Biochemist: The target is an Hpt domain-containing protein from Terriglobus, possibly just one domain of it. The binder is an antibody Fv, with its heavy chain (HC) and light chain (LC) each numbered sequentially.

Target: MTDALQASIAAIWQKSIPQTRERLAILQRAADDLANSRTIDPEQRAEALSIAHKLAGSLGMFGFNDATEHARAIELTLENDGLPQPERLEKHVAALTACMQPRLES

Starting design: VH: QVQLQESGPGLVEPSGTLSLTCAVSGGSISKDYVLTWVRQTPGTGLEWIGEIFNGRTATYNPSLKSRVTISVDKSKNQFSLKLSSVIAADTAAYYCARIDVDTFAAAYWGQGTLVTVSS VL: DIQMTQSPSSLSASVGDRVSITCRASQNVLSFLNWYQQKPGKAPKLLINAASKLQSGVPSRVSGSGSGTDFTLTISSLQSEDFATYYCQQDFYHPATFGQGTKVEIK

Folding the sequences together gives this model.
Amino acid sequence: MTDALQASIAAIWQKSIPQTRERLAILQRAADDLANSRTIDPEQRAEALSIAHKLAGSLGMFGFNDATEHARAIELTLENDGLPQPERLEKHVAALTACMQPRLES
Amino acid sequence: QVQLQESGPGLVEPSGTLSLTCAVSGGSISKDYVLTWVRQTPGTGLEWIGEIFNGRTATYNPSLKSRVTISVDKSKNQFSLKLSSVIAADTAAYYCARIDVDTFAAAYWGQGTLVTVSS
Amino acid sequence: DIQMTQSPSSLSASVGDRVSITCRASQNVLSFLNWYQQKPGKAPKLLINAASKLQSGVPSRVSGSGSGTDFTLTISSLQSEDFATYYCQQDFYHPATFGQGTKVEIK
């Protein structure tokens, strides 16, 4: 990969930071609501699933492999039939956020 | 450094309740930590019993879930295991462990405690 | 439940040998696969998390590879302190499940 291509990817990442922060906040709210009420609003679940799917794709493009695996785990947790397991959602959202924190502080 | 230590009775009568406590020193047990119980026998090997995340969200092995409870005492920095209606097959070494979300794996284990179920 | 099958169940090797232990998951566990070492009378010790991330204090002769369903632990030059039983564990699905263990004996 050339130095110019690396610079382009880094610039795209920088522009993506505000949206990524917003997406993580939406996932955190979904995890908290499910843990506290043991139910999740279907529209909230669908939004969180869409976000997890998009993050799994985009974070992999930026080489954030640890974060990508947690995003895929969140996606699978939200896709499964029935009510998502609150603990699985919570711990993967927490892990994703921890993985992303140094990358968001650029 | 984080240290974990199991305590509780080593002998439990059949149909009684196995009750263990894990004391944690040198670290937190609340936010962003998974607190786990695992047991081990020569016949079944290592078996995950269950875990609790953020001191509030518990999940149990389906094979045990009707009989098992994991709980947290934040004021004592401890978490506990209760297994009701015990049988001989519940004789095992019991371990507590802590998983940090940054490694997503159990890096901290207690030394284990043997619990025998016999009359 | 996800079945974790280790191969071999036991092996004998000499100091300096390269040994490999395989672990197969019955379903895709992504990279949520851990390796533990256990010596008699001791708790398991985490060697590798996330299939390939070496834990602090673990010698570099220990490595892990794989993803999905097929994983390998390799010790490139066996030392006397590597005599132990090794377990893989998936922690993607609940219940988390362990392999049956591989006992490594030093000749």
């Amino acid at each position: 990969m050339t130095d110019a291509l690396q610079a382009s990817i880094a610039a795209i990442w920088q522009k993506s930071i505000p949206q990524t922060r917003e997406r993580l906040a939406i996932l955190q709210r979904a995890a908290d609501d499910l843990a506290n009420s043991r139910t999740i609003d279907p529209e909230q679940r669908a939004e969180a699933l869409s976000i997890a799917h998009k993050l799994a794709g985009s974070l992999g493009m930026f080489g954030f492999n640890d974060a990508t695996e947690h995003a895929r785990a969140i996606e699978l947790t939200l896709e499964n039939d029935g009510l998502p397991q609150p603990e699985r959602l919570e711990k993967h959202v927490a892990a994703l956020t921890a993985c992303m924190q140094p990358r968001l502080e650029s | 450094q984080v240290q974990l230590q199991e305590s509780g009775p080593g002998l439990v009568e059949p149909s009684g309740t196995l009750s263990l406590t894990c004391a944690v020193s040198g670290g937190s047990i609340s936010k962003d930590y998974v607190l786990t119980w695992v047991r081990q026998t020569p016949g079944t090997g290592l078996e995950w019993i269950g875990e609790i995340f953020n001191g509030r969200t518990a999940t149990y092995n389906p094979s045990l879930k009707s009989r098992v409870t994991i709980s947290v005492d934040k004021s004592k920095n401890q978490f506990s295991l209760k297994l009701s209606s015990v049988i001989a097959a519940d004789t095992a070494a019991y371990y507590c462990a802590r998983i940090d979300v940054d490694t997503f794996a159990a890096a901290y284990w207690g030394q284990g405690t043997l619990v025998t179920v016999s009359s | 439940d996800i079945q974790m099958t280790q191969s071999p169940s036991s092996l004998s090797a000499s100091v300096g040998d390269r040994v490999s232990i395989t672990c197969r998951a019955s379903q895709n566990v992504l990279s949520f696969l851990n390796w533990y070492q256990q010596k008699p009378g001791k708790a398991p010790k985490l060697l590798i998390n996330a299939a390939s991330k070496l834990q602090s204090g673990v010698p570099s002769r220990v490595s892990g590879s794989g993803s999905g369903t097929d994983f390998t632990l390799t010790i490139s030059s066996l030392q006397s302190e590597d005599f132990a039983t090794y377990y893989c564990q998936q922690d993607f699905y609940h219940p988390a499940t362990f392999g049956q263990g591989t006992k490594v004996e030093i000749k």

Where is the site?

Structural biologist: It is mostly helical, around E69 to L76 and E87 to A98, mixing small alanines with long charged side chains. Residues without a chain label are the target's. All structures and outcomes here are model predictions, untested by experiment.

Biochemist: What does HC E51L with LC L30F do?

Structural biologist: This candidate ranks far below the parent, our best design so far, and has no reliable pose. In CDR-H2, HC E51 forms a salt bridge with K91, which leucine cannot. In CDR-L1, LC L30 rests against R72, where a ring may fit poorly.

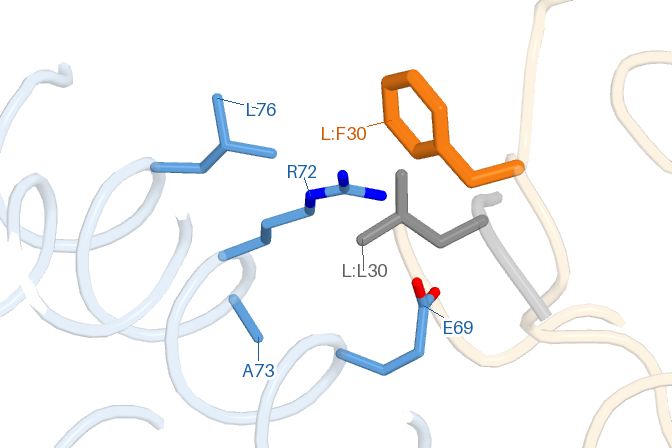
LC L30F overlaid on the parent's pose near E69, R72, A73 and L76, with old side chains gray, new ones orange and target residues blue. Dashes in these pictures mark polar contacts in a single prediction; a bond that most other predictions lack is treated as absent in the text.

Biochemist: And HC V34K/E51W/F53K with LC F92L?

Structural biologist: It is predicted to bind far worse, and its placement is uncertain. HC F53 lies against E87, E90, K91 and A94, while LC F92 in CDR-L3 covers A73 and L76. Both rings go, along with the salt bridge, and two lysines arrive near K91, possibly repelling it.

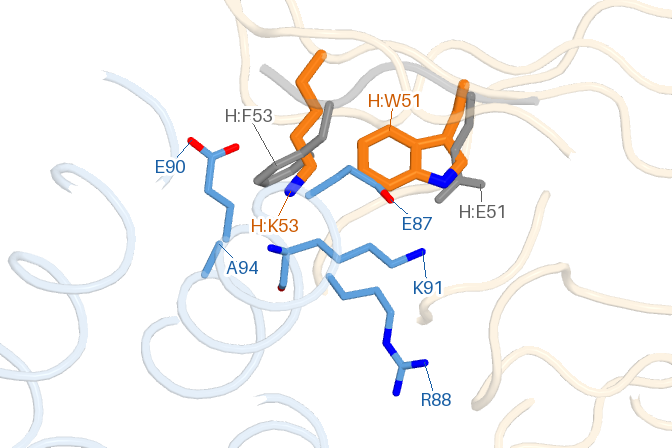
HC E51W/F53K overlaid on the parent's pose near E87, E90 and K91.

Biochemist: What about HC V101T/F104I, in CDR-H3?

Structural biologist: That scores far below the parent, with no trustworthy pose. HC V101 meets A94 and A95, and HC F104 sits against H70, K91, H92 and A95. Threonine adds polarity beside the alanines, and isoleucine lacks the ring's broad face, so either could loosen the packing.

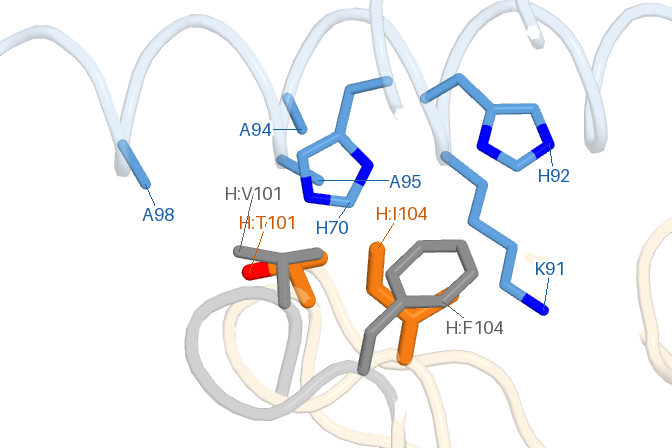
HC V101T/F104I with H70, K91, H92, A94 and A95.

Biochemist: How does HC V34I/F53G with LC S31R/F92L fare?

Structural biologist: It ranks much lower and adopts a different pose. HC G53 only grazes Q85 and E87, and LC R31 loses the serine's contact with E69, despite its complementary charge. LC L92 keeps A73 and L76 but drops a backbone hydrogen bond to R88. HC I34 gains packing on E87, apparently too little to compensate.

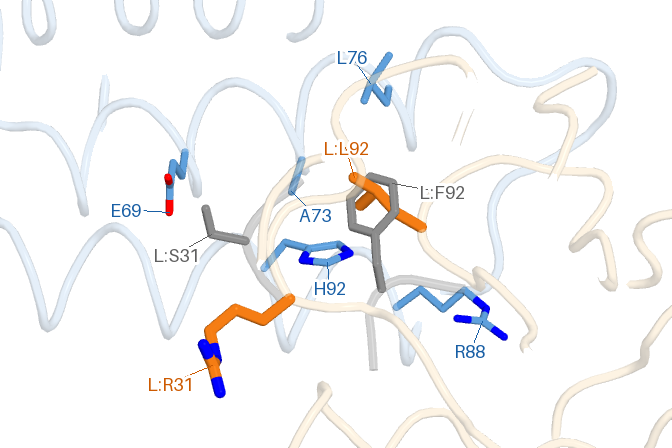
LC S31R/F92L with E69, A73, L76 and R88.

Biochemist: Suppose the rings stay aromatic, with HC F53H and LC F32Y?

Structural biologist: By the model, that is far less likely to bind, and no pose is dependable. LC F32 nestles among E69, H70, A73 and H92, perhaps leaving no room for a hydroxyl. Histidine offers a smaller, more polar ring over K91 and A94.

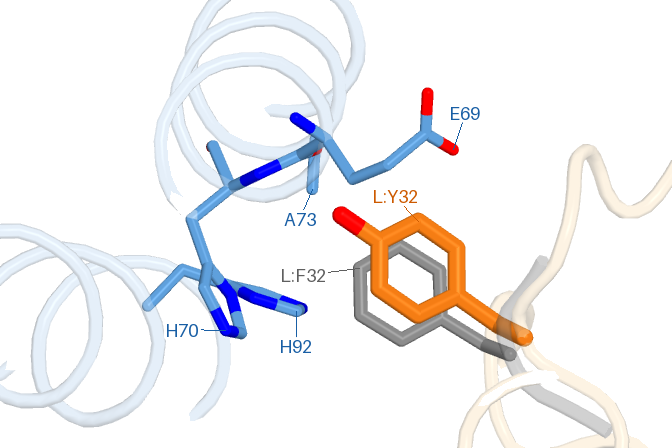
LC F32Y overlaid on the parent's pose near E69, H70, A73 and H92.

Biochemist: What happens with HC N54S and LC Y93R?

Structural biologist: The candidate scores far lower and has no convincing pose. The original residues only brush E90 and R88, respectively, so lost contacts explain little. Arginine beside R88 might be repelled.

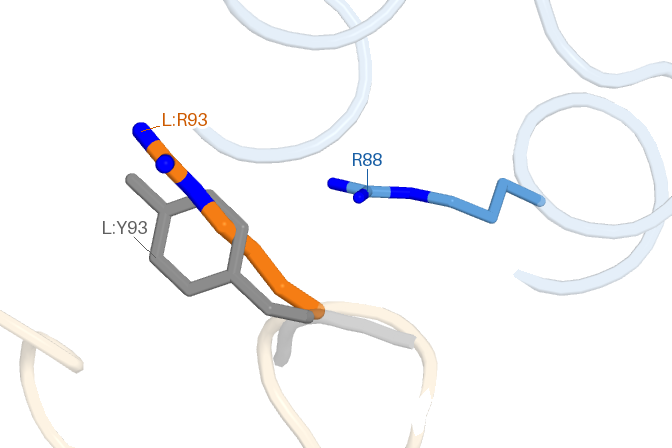
LC Y93R overlaid on the parent's pose near R88.

Biochemist: And HC F53W with LC F32V?

Structural biologist: We expect a much weaker binder, with its position unresolved. Tryptophan may crowd the surface around K91, while valine probably cannot span the gap from E69 to H92 as phenylalanine does.

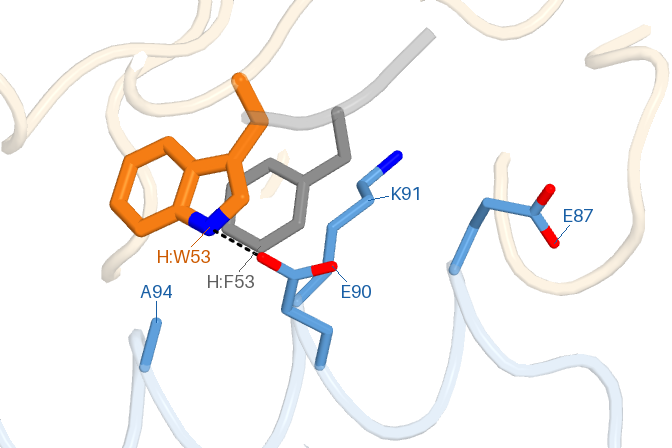
HC F53W with E87, E90, K91 and A94.

Biochemist: How about HC F53H with LC L30Y?

Structural biologist: It too ranks far lower, without a settled pose. Histidine may cover K91 and A94 less well, and tyrosine puts a bulky ring where leucine meets R72. With two swaps, the blame cannot be assigned.

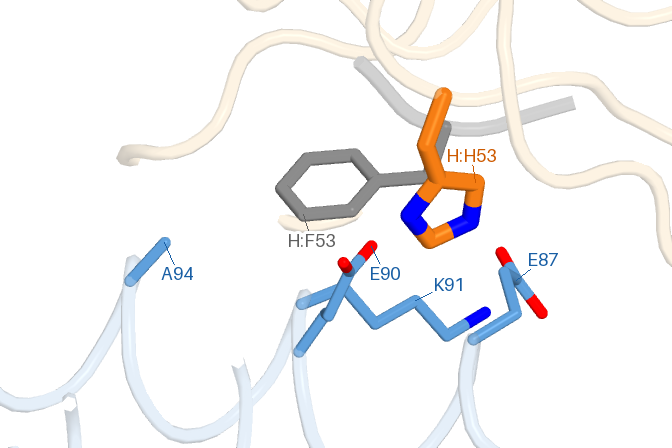
HC F53H overlaid on the parent's pose near E90, K91 and A94.

Biochemist: What comes of HC T57S with LC Y93M?

Structural biologist: Predicted binding is far worse, and the pose is uncertain. HC T57 hydrogen-bonds to E90 and leans on P86 and E87. Serine keeps the hydroxyl but loses a methyl that may support that packing. LC Y93's faint contact with R88 explains little.

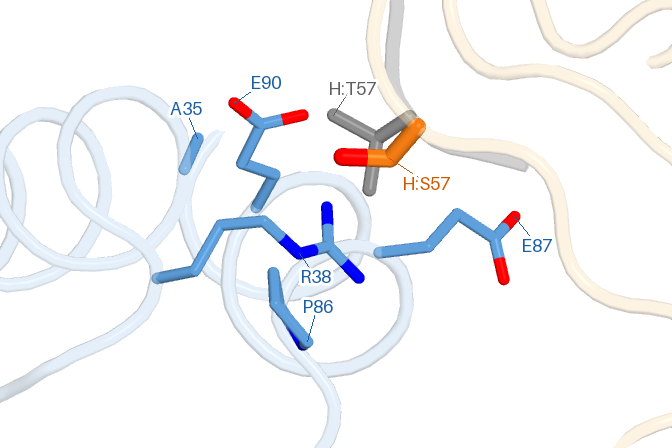
HC T57S overlaid on the parent's pose near P86, E87 and E90.

Biochemist: And HC F53R with LC F92L?

Structural biologist: This scores far below the parent and cannot be placed reliably. Arginine could in principle pair with E87 or E90, but it also neighbors K91. Losing flat, nonpolar faces over both A94 and L76 may outweigh any attraction.

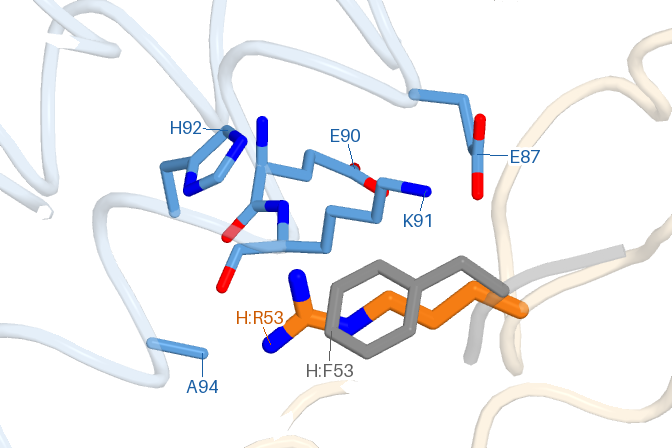
HC F53R overlaid on the parent's pose near E87, E90, K91 and A94.

Biochemist: What of HC V34I/E51Y/F104L with LC Y93H?

Structural biologist: The model finds it much less likely to bind and gives no credible pose. Two swaps alter marginal contacts, but the others remove K91's salt-bridge partner and the ring between H70 and H92. Hydrophobicity alone may not replace that ring's shape.

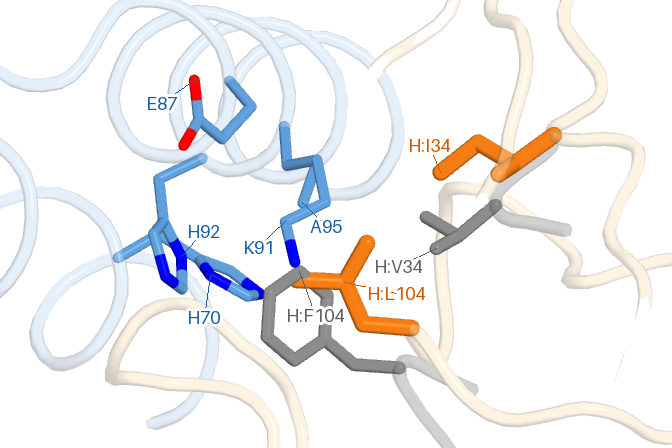
HC V34I/F104L with H70, E87, K91, H92 and A95.

Biochemist: How does HC F53Y/R56S/F104Q with LC H94S compare?

Structural biologist: It ranks far lower, its pose undetermined. In the parent, HC R56 bridges to D32 and E90, and LC H94 hydrogen-bonds to K91. Serines probably reach none of these, while tyrosine and glutamine add polarity at two packing positions.

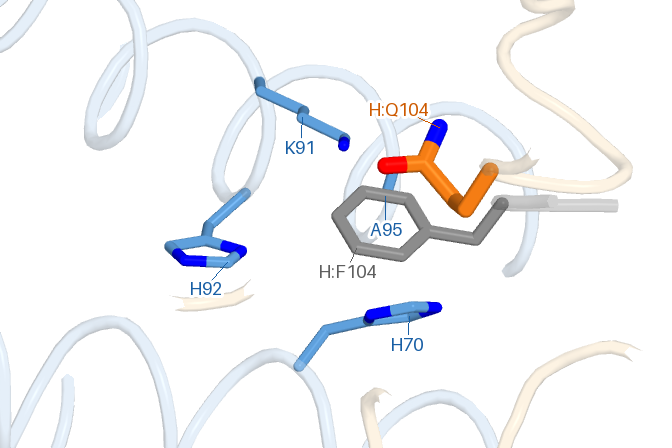
HC F104Q with H70, K91, H92 and A95.

Biochemist: And HC R56H/V101L?

Structural biologist: This is predicted to bind better and becomes the parent. HC H56 gives up both salt bridges and a hydrogen bond to N36, merely skimming E90. HC L101 keeps the contacts with A94 and A95. Its larger side chain may cover those alanines more fully, but neither swap is tried alone.

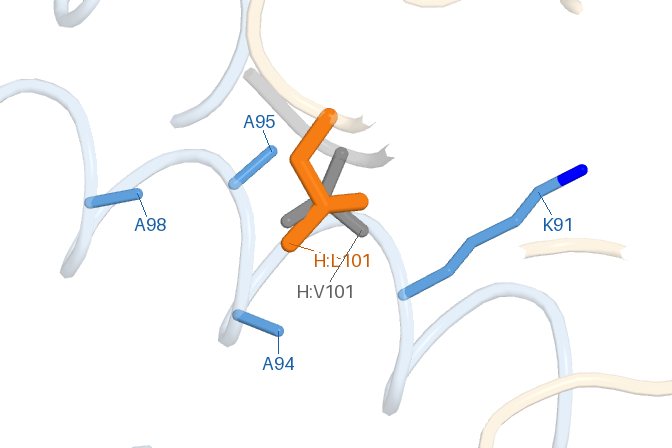
HC V101L with K91, A94, A95 and A98.

Biochemist: From there, what does HC F53H/T57S with LC L30F/F32L do?

Structural biologist: It scores far below the new parent, with no reliable placement. The swaps disturb packing near K91, P86 and R72 together, and leucine at LC 32 removes the ring beside H70 and H92.

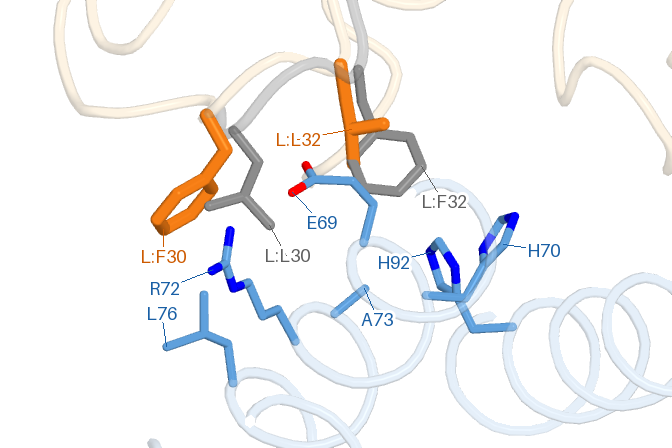
LC L30F/F32L overlaid on the parent's pose near H70, R72, A73 and H92.

Biochemist: What about HC H56R with LC Y93S/H94S/A96L?

Structural biologist: It is expected to be a stronger binder, and all four swaps carry forward. HC R56 regains its salt bridges to D32 and E90. LC S93 hydrogen-bonds to Q85 and R88, where tyrosine hardly made contact. LC S94 loses the bond to K91, which LC L96 now brushes. Elsewhere, HC E51 no longer sits against the like-charged E87, and LC F92's backbone bonds to H92. The small serines may let CDR-L3 settle more snugly, though no swap can be credited alone.

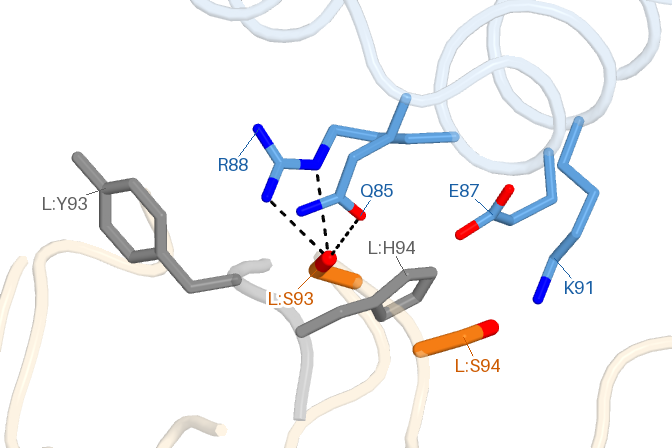
LC Y93S/H94S with Q85, E87, R88 and K91.

Biochemist: And HC F53W/R56H with LC F32D/K53N?

Structural biologist: It is predicted to bind far worse and lacks a dependable pose. Aspartate replaces a well-packed ring with negative charge beside E69, and tryptophan may crowd K91. HC R56H appeared in an improved candidate, so it seems a less likely culprit. LC K53 only grazes D66 in the parent.

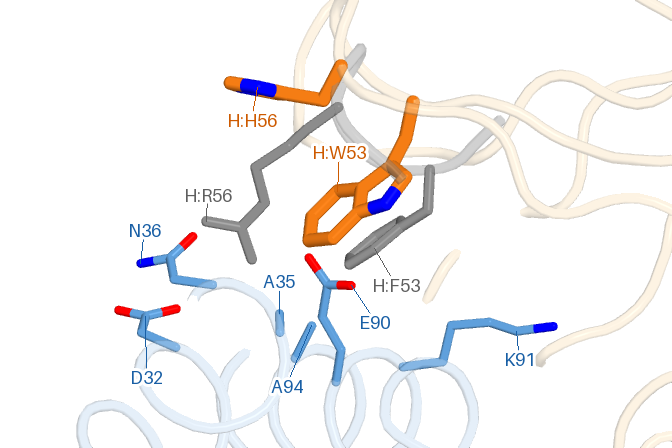
HC F53W/R56H overlaid on the parent's pose near D32, E90, K91 and A94.

Biochemist: How does HC V34A with LC F92L fare?

Structural biologist: It ranks lower, so the parent stays. LC L92 holds A73 but loses packing with L76 and R88, and LC S93 loses both hydrogen bonds. HC A34 now rests on K91, and R88 gains backbone bonds and a salt bridge to HC E51. Those gains seem not to offset the losses.

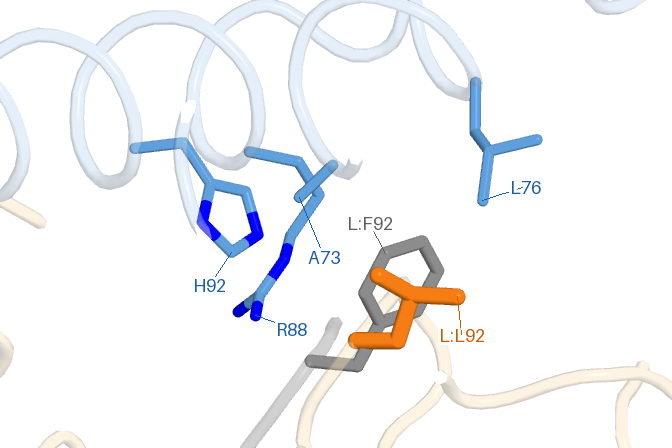
LC F92L with A73, L76, R88 and H92.

Biochemist: And LC L30N/F32W/S93G/S94T?

Structural biologist: By the model, it is far less likely to bind, with no clear pose. Asparagine is polar where leucine covers R72 and A73, tryptophan may overfill the space by H70, and glycine removes the hydroxyl serving Q85 and R88. LC S94's light contacts say little about threonine.

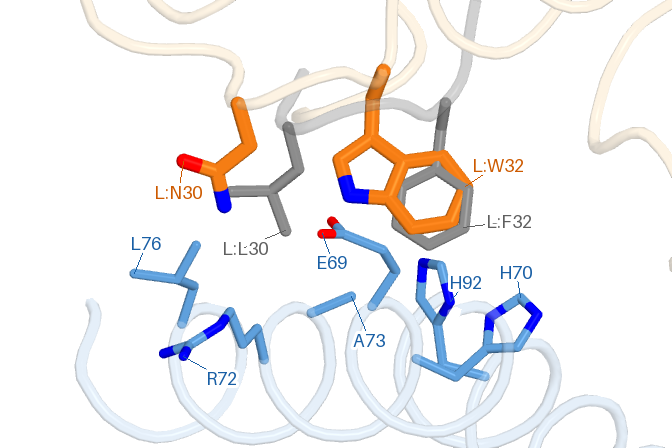
LC L30N/F32W overlaid on the parent's pose near H70, R72, A73 and H92.

Biochemist: Which design is best overall?

Structural biologist: The one carrying HC V101L and LC Y93S/H94S/A96L, with HC R56 restored. It ranks far above the start, and its interface is confidently predicted.

Final design: VH: QVQLQESGPGLVEPSGTLSLTCAVSGGSISKDYVLTWVRQTPGTGLEWIGEIFNGRTATYNPSLKSRVTISVDKSKNQFSLKLSSVIAADTAAYYCARIDLDTFAAAYWGQGTLVTVSS VL: DIQMTQSPSSLSASVGDRVSITCRASQNVLSFLNWYQQKPGKAPKLLINAASKLQSGVPSRVSGSGSGTDFTLTISSLQSEDFATYYCQQDFSSPLTFGQGTKVEIK

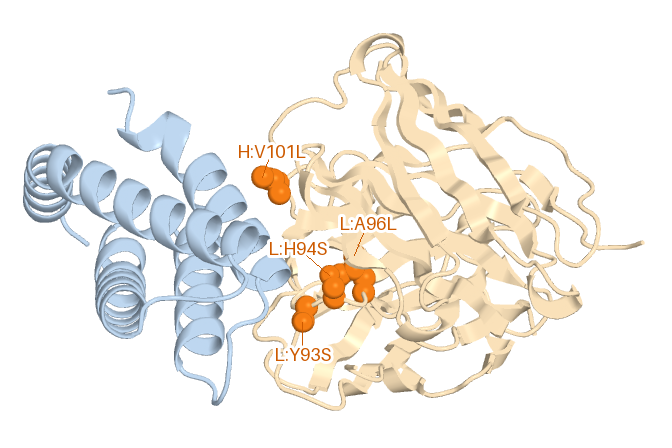
The final complex, target pale blue and binder pale orange, with side chains that differ from the start as orange spheres.

Biochemist: So what does this target want?

Structural biologist: The predictions favor phenylalanine at four positions: HC 53 over K91 and A94, HC 104 and LC 32 around H70 and H92, and LC 92 over A73 and L76. Leucine suits HC 101, against A94, A95 and A98, and LC 30, against R72 and A73.

Around that core, they favor matched polar partners: HC E51 for K91, HC R56 for D32 and E90, HC T57 for E90, LC S31 for E69, and LC S93 for Q85 and R88. Histidine is also tolerated at HC 56.

They argue against shrinking, enlarging or charging the four rings, removing HC E51's charge, or placing like charges beside E69, R88 or K91. Because every candidate combines swaps, these preferences remain inferences from the overall pattern.